# Designing a nanobody against a Microbacterium DUF3263 protein

The surface this nanobody covers has two parts: an N-terminal loop, where hydrophobic residues lead into a run of aspartates, and a neighbouring helical face that mixes charged and nonpolar side chains. The target is a DUF3263 domain-containing protein from Microbacterium, possibly just one domain of it.

Target sequence: MITPDDDFGLPDDRARQLLAFAAAHPNLARAEEGIRRELGLTPARYHQLLRRLIDTQQALDIDPMLTHRLRRTRDEAQAELARRLGTAH

Starting nanobody: QVQLVESGGGLVQAGGSLRLSCAASGFIFRLISHHWYRQAPGKEREWVAAITSRRGSPHYADSVKGRFTISRDNAKNTVYLQMNSLKPEDTAVYYCNVLIRPRGRPAEDYWGQGTQVTVSA

Structure prediction before any mutation:
Amino acid sequence: MITPDDDFGLPDDRARQLLAFAAAHPNLARAEEGIRRELGLTPARYHQLLRRLIDTQQALDIDPMLTHRLRRTRDEAQAELARRLGTAH
Amino acid sequence: QVQLVESGGGLVQAGGSLRLSCAASGFIFRLISHHWYRQAPGKEREWVAAITSRRGSPHYADSVKGRFTISRDNAKNTVYLQMNSLKPEDTAVYYCNVLIRPRGRPAEDYWGQGTQVTVSA
């Protein structure tokens, strides 16, 4: 039997804030100033936190549709990169 | 071993109803959010509905709101998808899904084998 263990988490209000920002900005690459201004984070730090957050039950409980969409987008981007690197050696 | 087994699919006329079941084992059922996805021929798999772990709150894709109801029975370790007012556009293989992060390991998705739903005009 597998017992779930989310060893990453944020205070619920902070997790909601990070997810809400992603929901409001479908093109996060064009939202870097908003990340700094509204969230108080560098874009690199925000993406690091968001990537870990979307693999948690916490995120799935907050907004399951958004969380699955973000995970699909990440997985598709990783698959595309793997194809390009395999082609390039 | 995590197992998810869907059942309840079939052929139904437009406007009809079906109830899908997802029997789950191999993990603590009530601690995990449960999801339904579907995949129509030639299309990407799309998210349909979820029932959250902590509050048991249902969530739905816009295309099914008001017609589909997700529920769970913790005593039977089973998630249900009641599908009413079915349309030909609902034709797809339906999958149940969970995401589990075991202690000290990366989170992993688990999928059932799927159950076919066919809605004739």

All structures and binding changes here are computed rather than measured, reflecting how a predictive model judges each variant's interface. Numbering runs sequentially along each chain, not by an antibody scheme. Mutations are always in the binder, and each variant is built on and compared with the best design so far, the reference.

## CDR1 and CDR3 around target Pro4 and Gln57

If you put glycine in place of Ser33 and tyrosine in place of Ile100, predicted binding goes down sharply. In the reference, Ser33 hydrogen-bonds to target Gln57 and Asp61, while Ile100 rests against target Pro4. The variant cannot be placed reliably. Extra flexibility or extra bulk could be responsible, but the pair doesn't separate them.

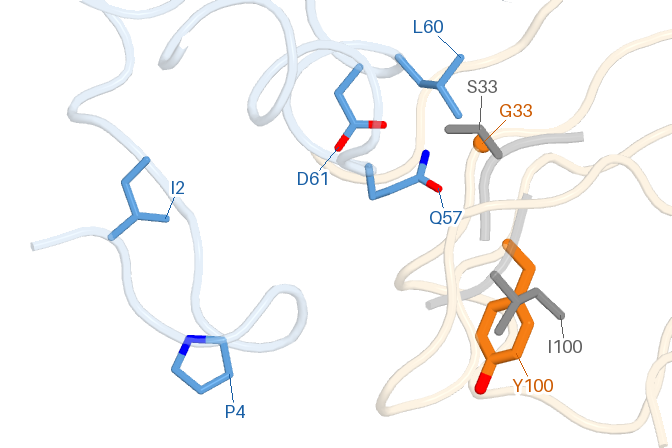
Glycine in place of Ser33 and tyrosine in place of Ile100 near target Pro4, Gln57 and Asp61, with old side chains gray, new ones orange and target residues blue. The close-ups each come from a single predicted structure, whose polar contacts are dashed; a bond that most other predictions lack is treated as absent in the text.

Threonine in place of Ile32, with glycine in place of Arg105, appears to impair predicted binding severely. Ile32 lies against target Pro4 and Gln57, whereas Arg105 has no lasting partner. No dependable binding mode emerges. A smaller, more polar residue at 32 plausibly weakens the packing, though glycine could also loosen CDR3.

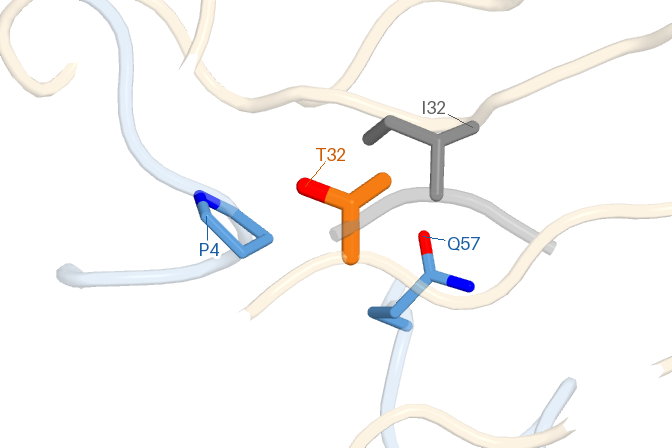
Threonine in place of Ile32, beside target Pro4 and Gln57.

The model suggests that lysine in place of Ile32 and tyrosine in place of Leu99 leave affinity far lower than before. Leu99 normally nestles among target Asp55, Leu60 and Arg71. The new arrangement is uncertain, but a charge beside target Pro4 or a rigid ring at 99 could each fit badly.

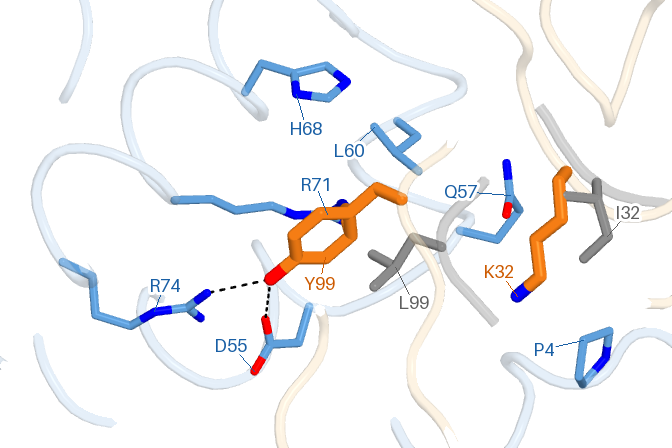
Lysine in place of Ile32 and tyrosine in place of Leu99, with target Pro4, Asp55, Gln57 and Leu60.

Per the model, methionine in place of Leu99 probably enhances recognition of the target. Methionine keeps the backbone hydrogen bond to target Gln57 and the packing against Asp55 and Leu60, and it trades target Arg71 for Thr56. Nearby, binder Ser33 gains contact with target Leu60, while binder His35 eases off target Pro64. An unbranched, flexible chain may follow this surface better. This variant becomes the reference.

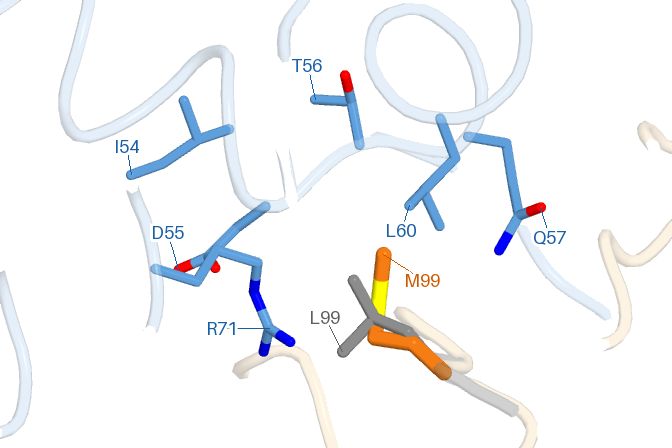
Methionine in place of Leu99, among target Asp55, Thr56, Gln57 and Leu60.

## The helical face at target His68 and Arg71

If you put phenylalanine in place of Asp109, expected binding drops steeply. Asp109, in CDR3, forms a salt bridge with target Arg71. An uncharged ring cannot reproduce that pairing, and the model finds no convincing complex.

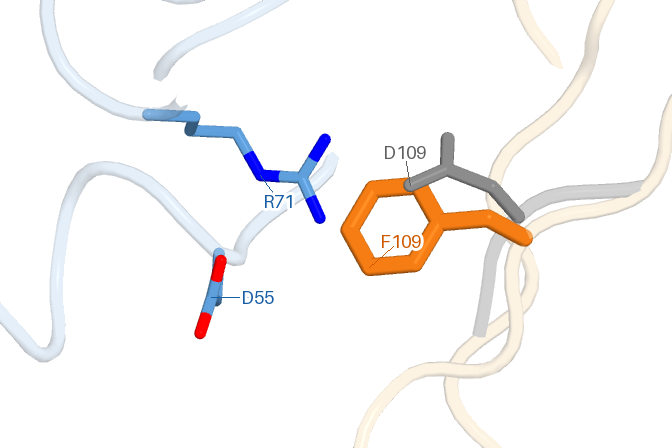
Phenylalanine in place of Asp109, overlaid on the reference pose near target Asp55 and Arg71.

Valine in place of His35 appears to improve modelled binding. This CDR1 histidine only grazes target Leu60 and Pro64, whereas valine sits against target His68, although binder Tyr37 gives up its own packing there. A compact nonpolar side chain seems to suit the spot. Val35 joins Met99 in the reference.

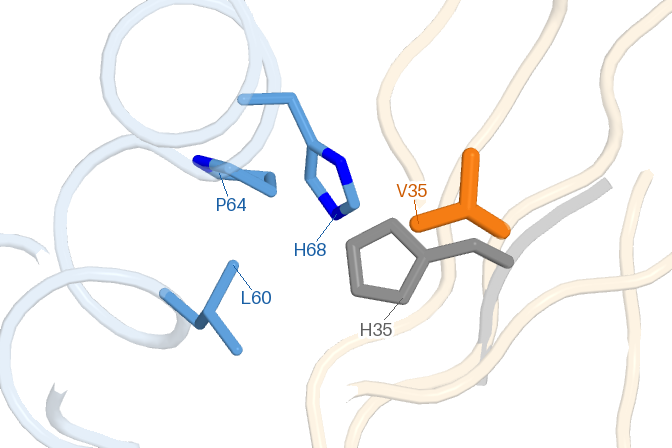
Valine in place of His35, with target Leu60, Pro64 and His68.

The model suggests that threonine in place of Asp109 leaves affinity much lower. The aspartate lies near the like-charged target Asp75, so neutralizing it might relieve some repulsion, but it also forfeits the salt bridge to target Arg71. The variant has no well-defined placement. Since both a large ring and a small polar residue fare poorly, the negative charge is probably what counts.

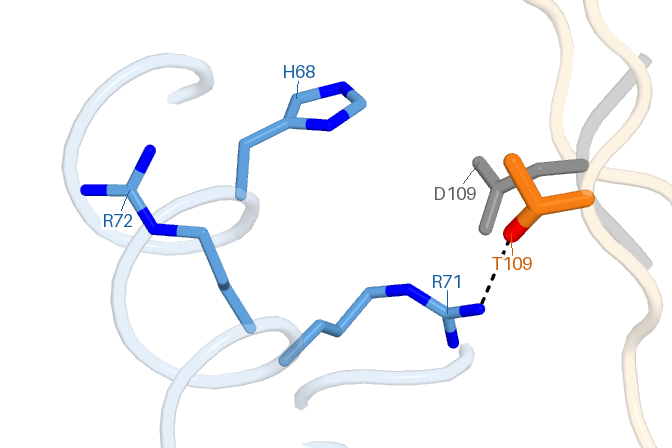
Threonine in place of Asp109, near target His68, Arg71 and Arg72.

## The target's N-terminal tip and the Asp61 patch

Per the model, isoleucine in place of Phe27 probably impairs recognition, and by a wide margin. This CDR1 ring only brushes target Met1 and Ile2, yet the variant does not dock convincingly. Those contacts don't explain the loss; perhaps the ring helps shape the loop.

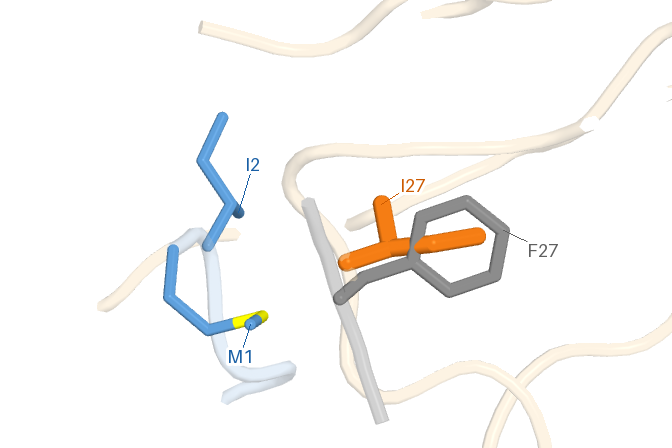
Isoleucine in place of Phe27, beside target Met1 and Ile2.

If you put aspartate in place of Ser33 and lysine in place of Arg105, predicted binding falls a long way. Ser33 now hydrogen-bonds to target Gln57 and touches Leu60, while Arg105 still has no regular contact. Aspartate would bring negative charge close to target Asp61. That is a reasonable suspect, but there is no trustworthy structure and neither mutation is tested alone.

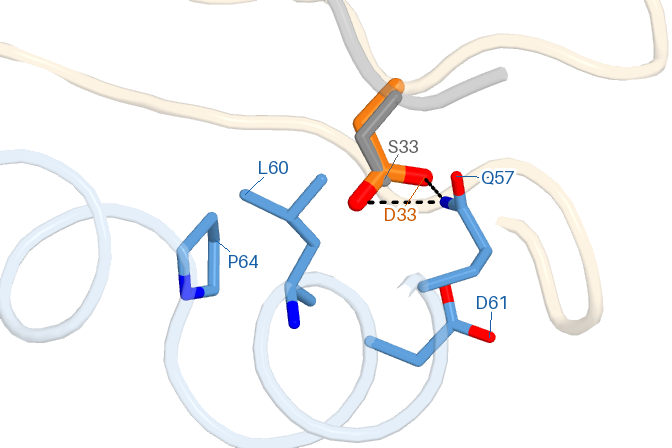
Aspartate in place of Ser33, near target Gln57, Leu60 and Asp61.

Isoleucine in place of Phe27, this time with lysine in place of Arg54, appears to weaken computed binding greatly. Here the complex can be inspected. The CDR2 lysine retains the backbone hydrogen bond to target Asp61, and Ile27 still skims target Met1 and Ile2. Binder Ile100 picks up target Ile2, while binder Ile32 loses target Gln57. Because Ile27 is already damaging alone, this says little about lysine.

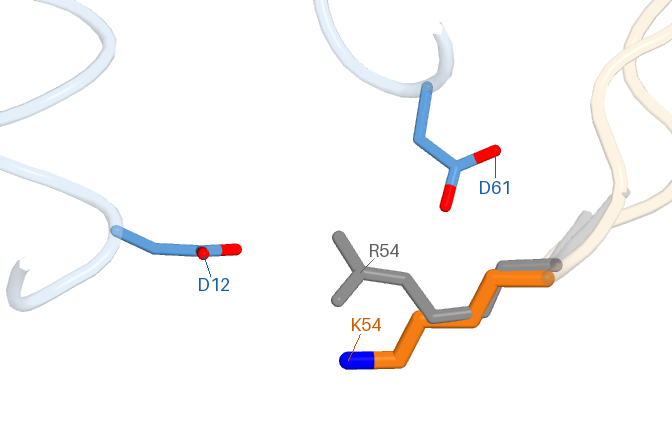
Lysine in place of Arg54, with target Asp12 and Asp61.

The model suggests that tyrosine in place of Ala50 and histidine in place of Ser53 leave affinity far below the reference. In CDR2, Ala50 fits against target Pro64, and Ser53 hydrogen-bonds to target Asp61 through both backbone and side chain. Either larger replacement might crowd this close approach, though the variant's geometry is unresolved.

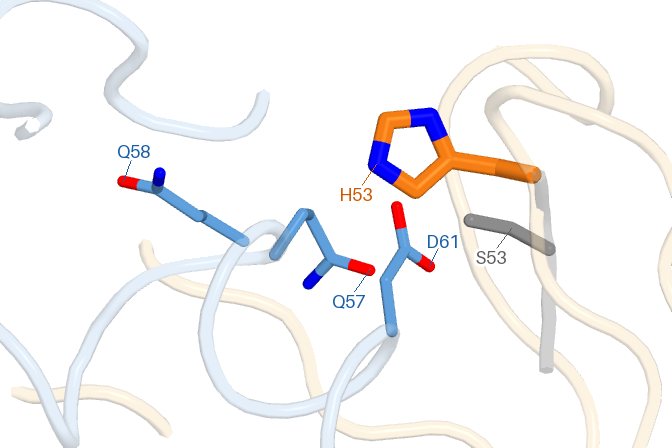
Histidine in place of Ser53, near target Gln57, Gln58 and Asp61.

Per the model, proline in place of Phe27 with glutamine in place of Tyr110 probably impairs recognition severely. Both original rings make only glancing contact with target Ile2, but without them no clear binding mode remains. Proline may distort CDR1, and either ring may support its own loop.

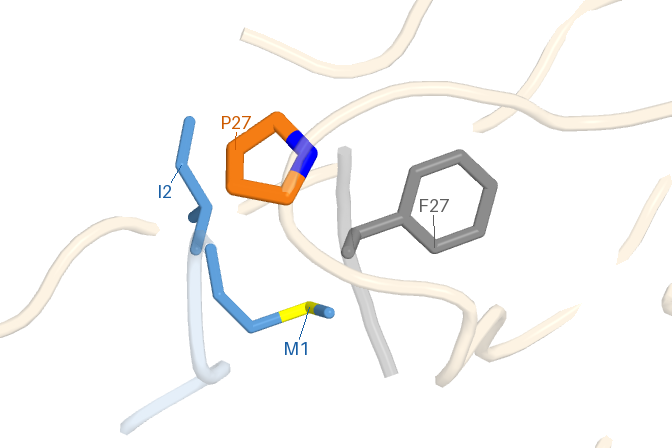
Proline in place of Phe27, overlaid on the reference pose beside target Met1 and Ile2.

If you put serine in place of Tyr110, predicted binding goes down heavily. The faint touch on target Ile2 disappears, and there are losses further away: binder Val35 leaves target His68, and binder Arg101 loses its salt bridge to target Asp7. This suggests that the tyrosine helps position CDR3 from the loop's base.

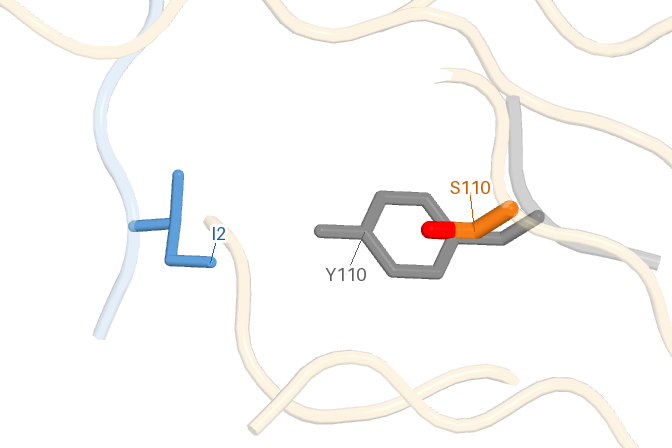
Serine in place of Tyr110, with target Ile2.

## Along the target loop from Ile2 to Asp7

Threonine in place of both Ile28 and Asn97 appears to improve predicted binding. Ile28, in CDR1, only skirts the target's first residues. Thr28 hydrogen-bonds to the backbone of target Ile2 through its own backbone and hydroxyl, and it also bonds to target Thr3. Position 97 stays in marginal contact with target His68. The new bonds make Thr28 the likelier contributor, although it isn't isolated. Both mutations enter the reference.

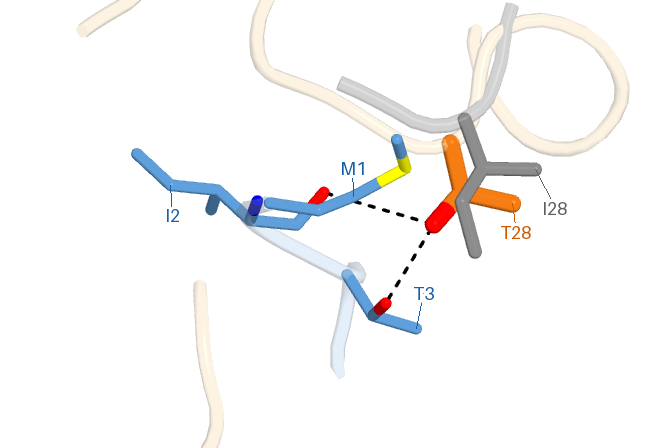
Threonine in place of Ile28, alongside target Met1, Ile2 and Thr3.

The model suggests that threonine in place of Ser33 and arginine in place of Pro102 leave affinity higher than before. Thr33 keeps the backbone bond to target Gln57 and the contact with Leu60, but drops serine's side-chain bond. Arg102 lies against target Ile2, as proline does. Elsewhere in CDR3, Arg101 gains packing against target Asp5 and Asp6, and the Gly104 backbone bonds to target Asp7. A freer, more positive loop may settle better on this acidic stretch, but the gain belongs to the pair, and both are carried forward.

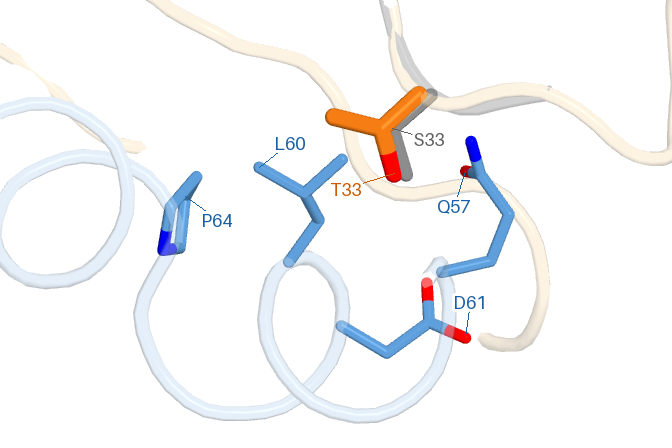
Threonine in place of Ser33, with target Gln57, Leu60, Asp61 and Pro64.

Per the model, isoleucine in place of Gly26 with threonine in place of Arg102 probably impairs recognition greatly. Both positions meet target Ile2, Gly26 through a backbone-to-backbone hydrogen bond. The resulting complex is too uncertain to read. Isoleucine may resist a backbone shape that glycine allows, and threonine removes a positive charge near the target's aspartates.

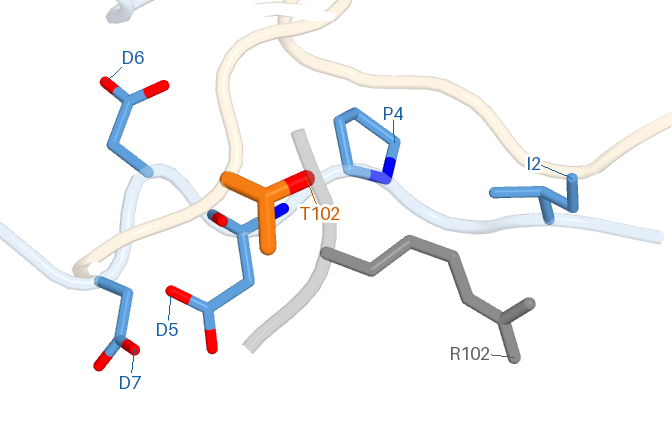
Threonine in place of Arg102, overlaid on the reference pose near target Ile2, Asp5, Asp6 and Asp7.

## The whole interface

The best design carries Thr28, Thr33, Val35, Thr97, Met99 and Arg102. It is predicted to bind far better than the starting nanobody, and its interface is modelled with confidence.

Final sequence: QVQLVESGGGLVQAGGSLRLSCAASGFTFRLITHVWYRQAPGKEREWVAAITSRRGSPHYADSVKGRFTISRDNAKNTVYLQMNSLKPEDTAVYYCTVMIRRRGRPAEDYWGQGTQVTVSA

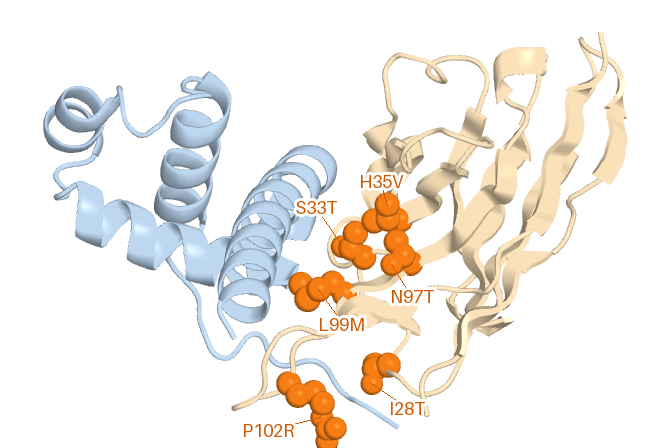
The final complex, with the target pale blue, the binder pale orange and side chains that differ from the start as orange spheres.

Along the target's N-terminal loop, the predictions favor hydrogen bonds to exposed backbone, supplied by binder Gly26 and Thr28, and nonpolar cover for target Pro4 from binder Leu31 and Ile32. They also favor a positive CDR3, with arginines at 101 to 103 running beside the target from Ile2 to Asp7.

On the helical face, the favored binder has flexible methionine at 99 against target Asp55, Thr56 and Leu60, compact valine at 35 against target His68, and aspartate at 109 opposite target Arg71. Small hydroxyl-bearing residues at 33 and 53 meet target Gln57 and Asp61, while binder Ala50 and framework Trp47 cover target Pro64.

The predictions argue most directly against neutralizing binder Asp109 or removing the rings of Phe27 and Tyr110, however little those rings touch the target. With less certainty, since the evidence comes from paired mutations, they also discourage bulk at binder positions 26, 50 and 53, polar or charged residues at 32, and glycine or aspartate at 33.